# Mutating an antibody Fv against KhpA

The target is the RNA-binding protein KhpA from Actinomycetota: MDEGAQDITELVKGIVLALVDEPDQAEVTSVYEGETIIVSIQVTPDDVGKIIGRQGRIIKSIRTLARAASSLGDGEQVEVEVLD

The starting Fv, numbered sequentially along each chain: VH: EVQLQQSGPELVQPGASVKISCKTSGYKIKSYRVHWVKQSHGKSLEWIGGIDTENGKTSYKQSFKDKATLTVDKSSSTAYMELNSLTSEDSAVYYCATLFRGYWGQGTLVTVSA VL: DILLTQSPAILSVSPGERVSFSCRASQSYISSAHWFQQRINGSPRLLIEYTDDLVSGIPSRFSGSGSGTDFTLTINSVESEDIADYYCQQRGQQLITFGSGTKLEIK

Modelled complex:
Amino acid sequence: MDEGAQDITELVKGIVLALVDEPDQAEVTSVYEGETIIVSIQVTPDDVGKIIGRQGRIIKSIRTLARAASSLGDGEQVEVEVLD
Amino acid sequence: EVQLQQSGPELVQPGASVKISCKTSGYKIKSYRVHWVKQSHGKSLEWIGGIDTENGKTSYKQSFKDKATLTVDKSSSTAYMELNSLTSEDSAVYYCATLFRGYWGQGTLVTVSA
Amino acid sequence: DILLTQSPAILSVSPGERVSFSCRASQSYISSAHWFQQRINGSPRLLIEYTDDLVSGIPSRFSGSGSGTDFTLTINSVESEDIADYYCQQRGQQLITFGSGTKLEIK
């Protein structure tokens, strides 16, 4: 298991679980596509707005933090996506 | 690399049905949604509906609920859209897409001719 | 239901000019827009997510902005390869809506 990808995934998951009404139905996973870590967020439809935020402010903040965490590890590119 | 490959063009008669396929490959995630979009010649994109590839749960734009039926075959990673009771208004290019990362199929032309 | 009105239907500009595309939503509860480019005979291509988040691999001459119900896509210096139709999109309430589209022509 890539230690950097696991650390980033756990960071994103911690944030997601704090924001949603239905944490038991939230799933945060990651895979590699080439050199890029793809972190995927799946939540209930009613919780999607809580992850995105007004004008995308929340999802953009999550992306910024995930990229910062990557630069502390292996420096890999990170994309964070909400599965909708 | 993720690819969405759609079935080929269809020429059909009014009143018939057509079933369009969308095969996904290269996806490493377990669950995602496949969306279907209509584009009539010279006109904008119109969302038809979407289907979850893991559990088959669907959502439809209200105007398409009686026109389109979405299904998925999990074992072959293929999503389908069936259009029934075709009229000339159904002539269009139909796309499948995943909104996650913006992957789109190449489009399937459906022509309904008298 | 959300309506996305794009204006004008056609923009005609010279190479190198700055151009802006307008998208107005009938409701603001989501308050973000996504932008797609579609070249002739091509599939739509995602340019911008969540109003202003430029997609990896898209040229930096593209940018997005907006708040409330008003959203703008801007091309800072138009190039000939930018000839295309441009669509805004909103996602919310398990519904997806595309705007009416704006065609970009180069003089």

All structures and effects on binding here are a prediction model's best guesses, not measurements.

## 1. Light-chain p.Arg91Tyr

Basically, p.Arg91Tyr leaves predicted binding where it is. Either side chain only grazes target Asp84. Heavy-chain His35 gains a hydrogen bond to that aspartate without apparent benefit, so the starting design remains the current lead.

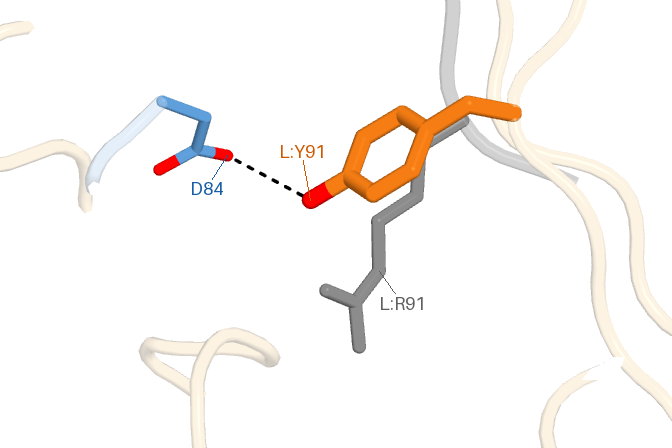
Light-chain p.Arg91Tyr beside target Asp84, with the old side chain gray, the new one orange and the target blue. Throughout, dashed lines are the polar contacts of just the one model drawn; the description keeps to bonds found in a majority of the models.

## 2. Light-chain p.Ile30Leu

Compared with the current lead, this mutant is predicted to bind far better. Isoleucine only brushes target Gly53 and Arg54, whereas leucine settles against Gly49 and Ile52 and forms a backbone-to-backbone hydrogen bond with Gln55. Moving the side-chain branch away from the backbone probably lets CDR-L1 fit more closely. The mutation is kept.

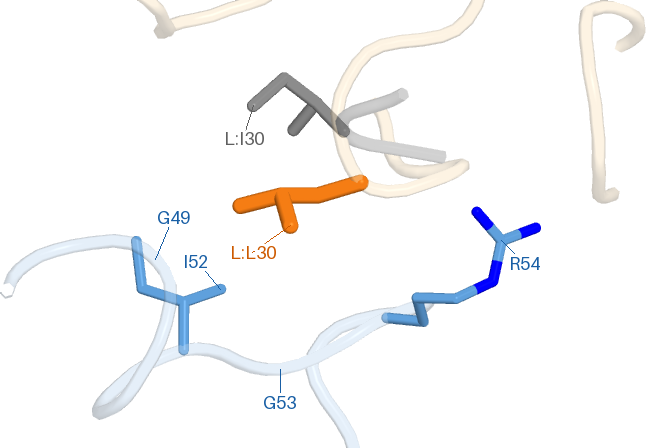
Light-chain p.Ile30Leu with target Gly49, Ile52, Gly53 and Arg54.

## 3. Heavy-chain p.Leu99Lys

Relative to the current lead, p.Leu99Lys is expected to hurt binding. The CDR-H3 leucine has no stable target contact, while lysine forms a salt bridge with target Asp84 and a hydrogen bond to the Val82 backbone. These attractive contacts don't explain the loss, and the mutation is dropped.

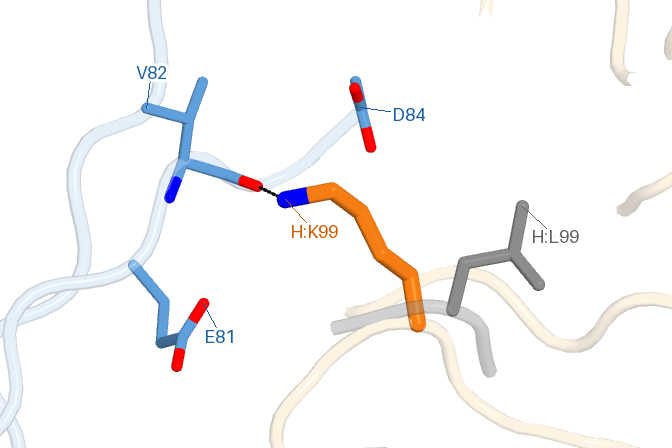
Heavy-chain p.Leu99Lys with target Glu81, Val82 and Asp84.

## 4. Light-chain p.Ser32Asp + p.Ser56Asp

The predicted outcome for this pair is a large loss of affinity. The serines lightly touch target Gln55 and Glu79, respectively, and the mutant cannot be placed reliably. Repulsion from Glu79 or the cost of burying a charge could contribute, but neither mutation can be singled out. Both are discarded.

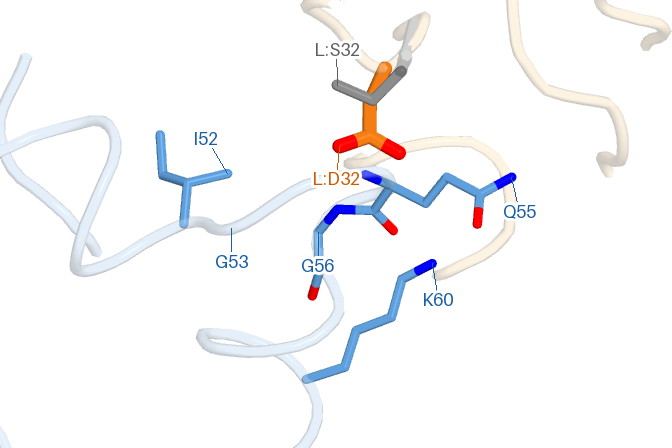
Light-chain p.Ser32Asp overlaid on the earlier pose, near target Ile52, Gln55 and Lys60.

## 5. Heavy-chain p.Phe100Tyr + light-chain p.Asp53Gly

For this mutant, modelled binding strength shrinks. Tyrosine keeps phenylalanine's packing against target Glu81 and Leu83 and adds Ile38. Glycine, however, gives up the CDR-L2 salt bridge to target Arg63, and heavy-chain Tyr103 loses its hydrogen bond to target Glu33. This pair alone cannot assign blame, and the lead stands.

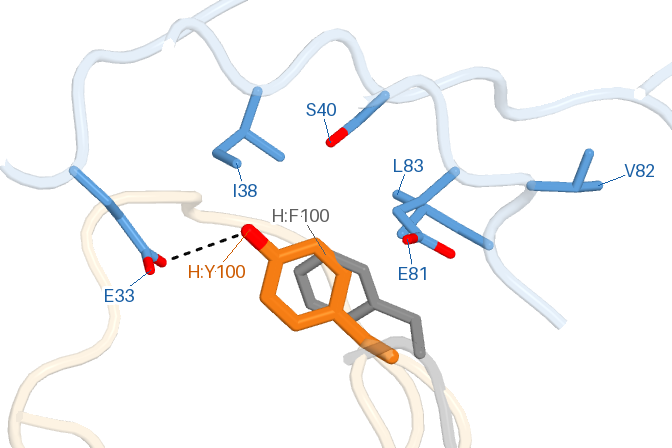
Heavy-chain p.Phe100Tyr with target Glu33, Ile38, Glu81 and Leu83.

## 6. Light-chain p.Tyr29Lys

With p.Tyr29Lys in place, the Fv is expected to bind far worse. Tyrosine merely skims target Gly49, and lysine makes no lasting contact. Next door, though, light-chain Leu30 loses its packing on target Gly49 and Ile52 and its hydrogen bond with Gln55. The tyrosine probably holds CDR-L1 in shape, and it stays.

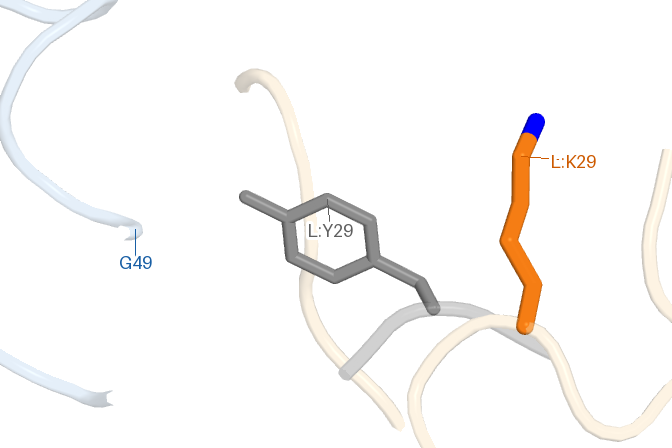
Light-chain p.Tyr29Lys with target Gly49.

## 7. Heavy-chain p.Phe100Tyr

Basically, p.Phe100Tyr alone pushes predicted binding neither up nor down. The ring stays against target Leu83 and trades Glu81 for Ile38, so the lead is unchanged. This points to light-chain p.Asp53Gly as the problem in mutant 5, plausibly through its lost salt bridge.

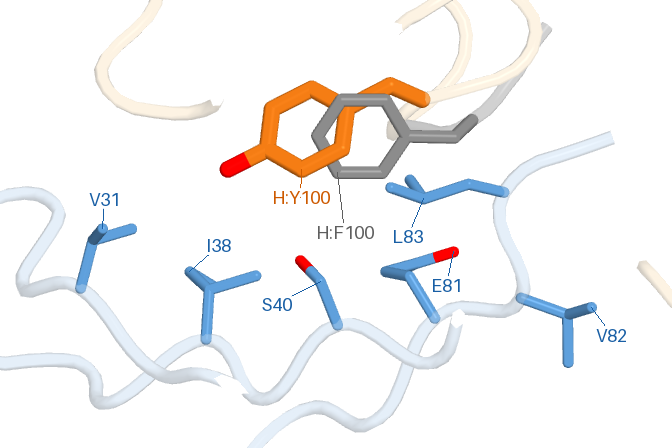
Heavy-chain p.Phe100Tyr with target Ile38, Glu81 and Leu83.

## 8. Heavy-chain p.Ser31Lys + light-chain p.Ser31Ala

Set against the current lead, this mutant's computed binding is about equivalent. In CDR-H1, a hydrogen bond to target Gln42 gives way to packing there and a salt bridge with Glu27, perhaps an even trade. The light-chain alanine, like the serine, hardly reaches target Arg54 and Gln55. Neither is kept.

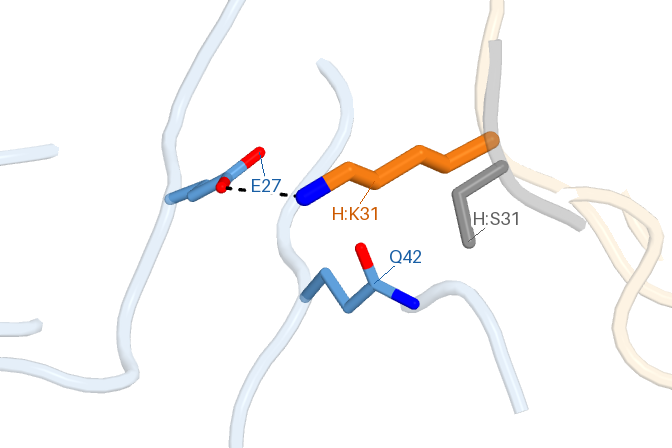
Heavy-chain p.Ser31Lys with target Glu27 and Gln42.

## 9. Light-chain p.Ser32Arg

This mutation is predicted to be strongly detrimental to binding. Serine makes only glancing contact with target Gln55, and with arginine the complex has no trustworthy arrangement to inspect. A long, charged side chain may be hard to accommodate here. The lead stands.

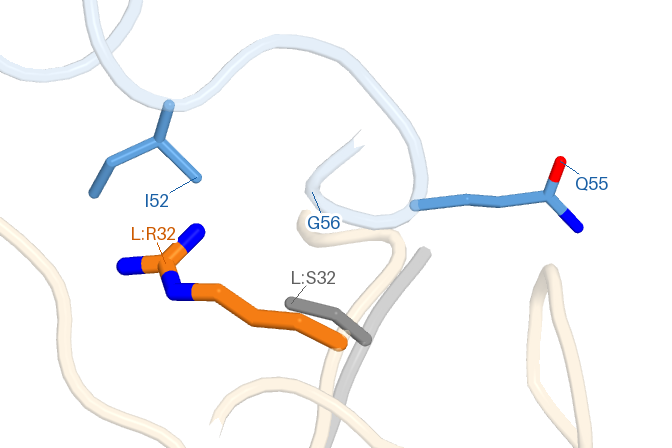
Light-chain p.Ser32Arg overlaid on the earlier pose, near target Ile52, Gln55 and Gly56.

## 10. Heavy-chain p.His35Asn + light-chain p.Tyr29Leu

The prediction for this pair is a large drop in affinity. Faint contacts with target Asp84 and Gly49, respectively, disappear, and light-chain Leu30 again comes away from target Gly49 and Ile52. That echoes mutant 6 and fits a supporting role for light-chain Tyr29, although the heavy-chain mutation may contribute. Both are dropped.

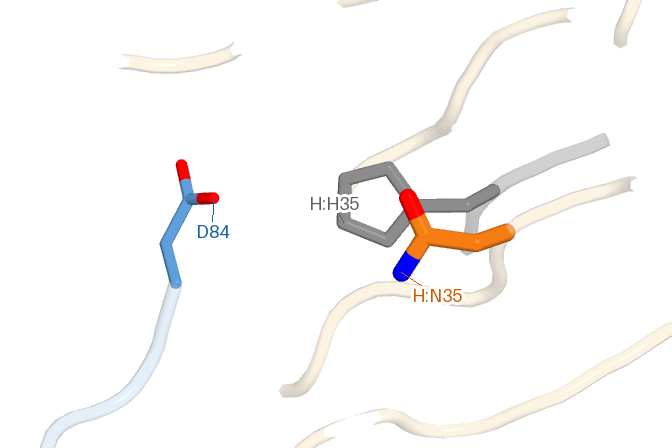
Heavy-chain p.His35Asn with target Asp84.

## 11. Heavy-chain p.His35Arg

For p.His35Arg, modelled binding weakens. Histidine scarcely meets target Asp84, while arginine forms a salt bridge with it and a hydrogen bond to its backbone. The added contacts don't account for the result, and histidine stays.

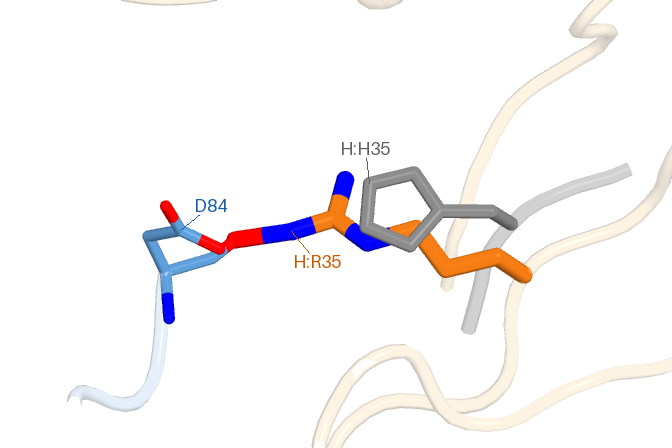
Heavy-chain p.His35Arg with target Asp84.

## 12. Light-chain p.Tyr50Gly

With p.Tyr50Gly, the Fv is predicted to bind far worse. This CDR-L2 tyrosine lies against target Ile52, Gly56, Ile59 and Arg63, and its backbone hydrogen-bonds to Lys60. The glycine mutant finds no dependable placement, presumably because it loses that broad packing surface and loosens the loop. Tyrosine is retained.

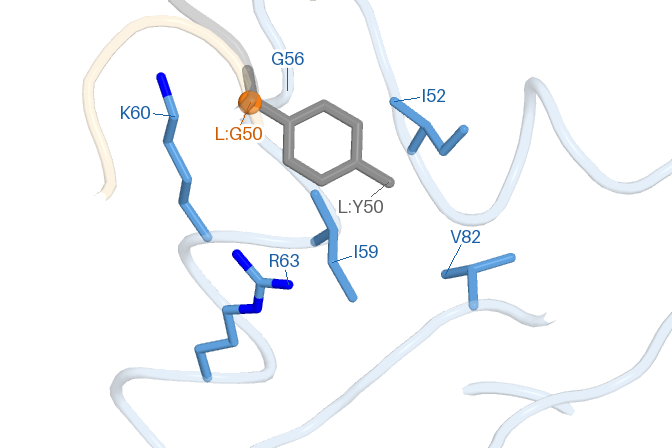
Light-chain p.Tyr50Gly overlaid on the earlier pose, near target Ile52, Ile59, Lys60 and Arg63.

## 13. Heavy-chain p.Phe100Tyr + light-chain p.Ser32Leu

Basically, this pair pushes predicted binding upward. Leucine rests against target Gln55, which serine only grazed, and tyrosine adds target Ile38 to the ring's contacts with Glu81 and Leu83. Light-chain Leu30 also reaches target Arg54, while heavy-chain Lys28 and Ile29 engage target Tyr32 and Val31.

Since the tyrosine alone is neutral, leucine probably makes the difference, though it may need that partner. Unlike the aspartate and arginine tried here, it adds bulk without charge. Both mutations join the current lead.

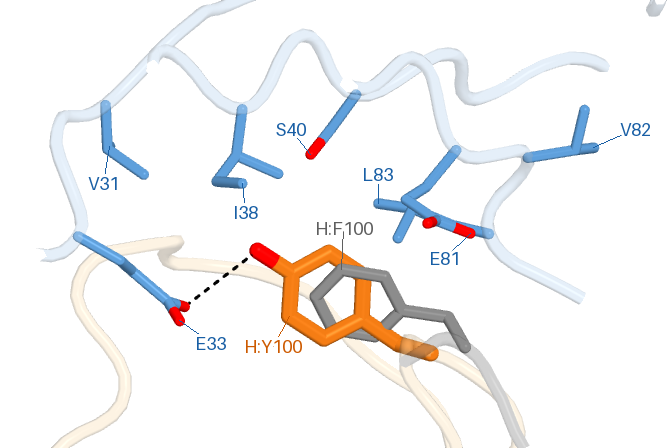
Heavy-chain p.Phe100Tyr with target Val31, Ile38, Glu81 and Leu83.

## 14. Light-chain p.Tyr50Val

Against the current lead, this mutant's computed binding is worse. Valine keeps the backbone hydrogen bond to target Lys60 and contacts Gly56 and Lys60, but loses the ring's packing on Ile52, Ile59 and Arg63. A small hydrophobic residue apparently cannot span this patch, so tyrosine stays.

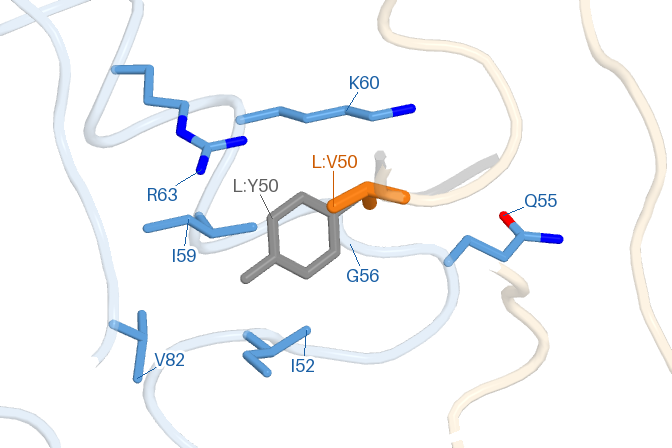
Light-chain p.Tyr50Val with target Ile52, Gly56, Ile59, Lys60 and Arg63.

## 15. Heavy-chain p.Leu99Lys

Relative to the current lead, p.Leu99Lys is expected to benefit binding, and it is kept. Leucine only brushes target Asp84, while lysine makes the same Asp84 salt bridge and Val82 backbone hydrogen bond as in mutant 3.

This time, heavy-chain Arg101 also gains a salt bridge and a backbone hydrogen bond with target Glu81. Light-chain Arg91 bonds to the target Asp84 backbone, and light-chain Glu49 no longer sits close to the like-charged target Glu81. These surrounding changes may explain why the same mutation fares differently in this background.

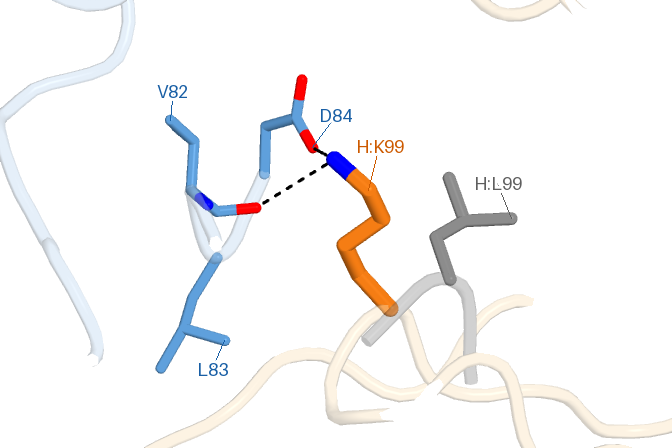
Heavy-chain p.Leu99Lys with target Val82, Leu83 and Asp84.

## What KhpA wants from a binder

The best design is mutant 15, predicted to bind far better than the start. It carries light-chain p.Ile30Leu + p.Ser32Leu and heavy-chain p.Leu99Lys + p.Phe100Tyr.

Its sequence: VH: EVQLQQSGPELVQPGASVKISCKTSGYKIKSYRVHWVKQSHGKSLEWIGGIDTENGKTSYKQSFKDKATLTVDKSSSTAYMELNSLTSEDSAVYYCATKYRGYWGQGTLVTVSA VL: DILLTQSPAILSVSPGERVSFSCRASQSYLSLAHWFQQRINGSPRLLIEYTDDLVSGIPSRFSGSGSGTDFTLTINSVESEDIADYYCQQRGQQLITFGSGTKLEIK

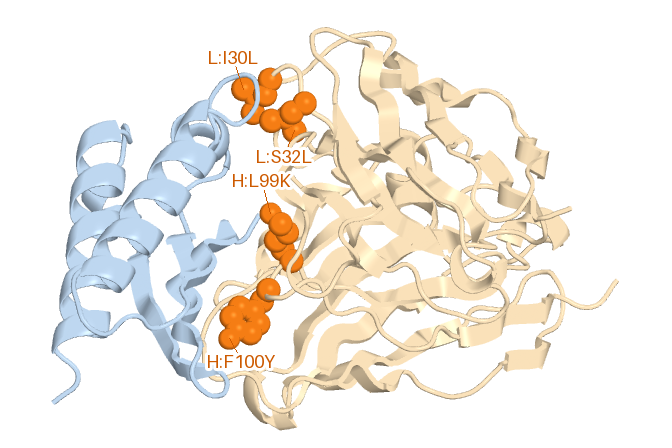
The final complex, with the target pale blue, the Fv pale orange and side chains that differ from the start as orange spheres.

Around target Ile52 to Arg63, the predictions favor hydrophobic packing edged with acidic residues. On the light chain, that means leucines at 30 and 32, the large ring of Tyr50, and Tyr29 as a probable loop support. Light-chain Glu49, Asp52 and Asp53 supply the partners for target Lys60 and Arg63.

Along the target's acidic strands and tail, they favor positive charge: heavy-chain Arg101 for target Glu33, Glu79 and Glu81, and heavy-chain Lys99 for target Asp84. That lysine helps only in the background carrying mutant 13's pair. Between them, heavy-chain position 100 accepts either phenylalanine or tyrosine against target Leu83.

The predictions argue against charge at light-chain 32, shrinking light-chain Tyr50, replacing light-chain Tyr29 or Asp53, and arginine at heavy-chain 35, where even an added salt bridge comes with weaker modelled binding.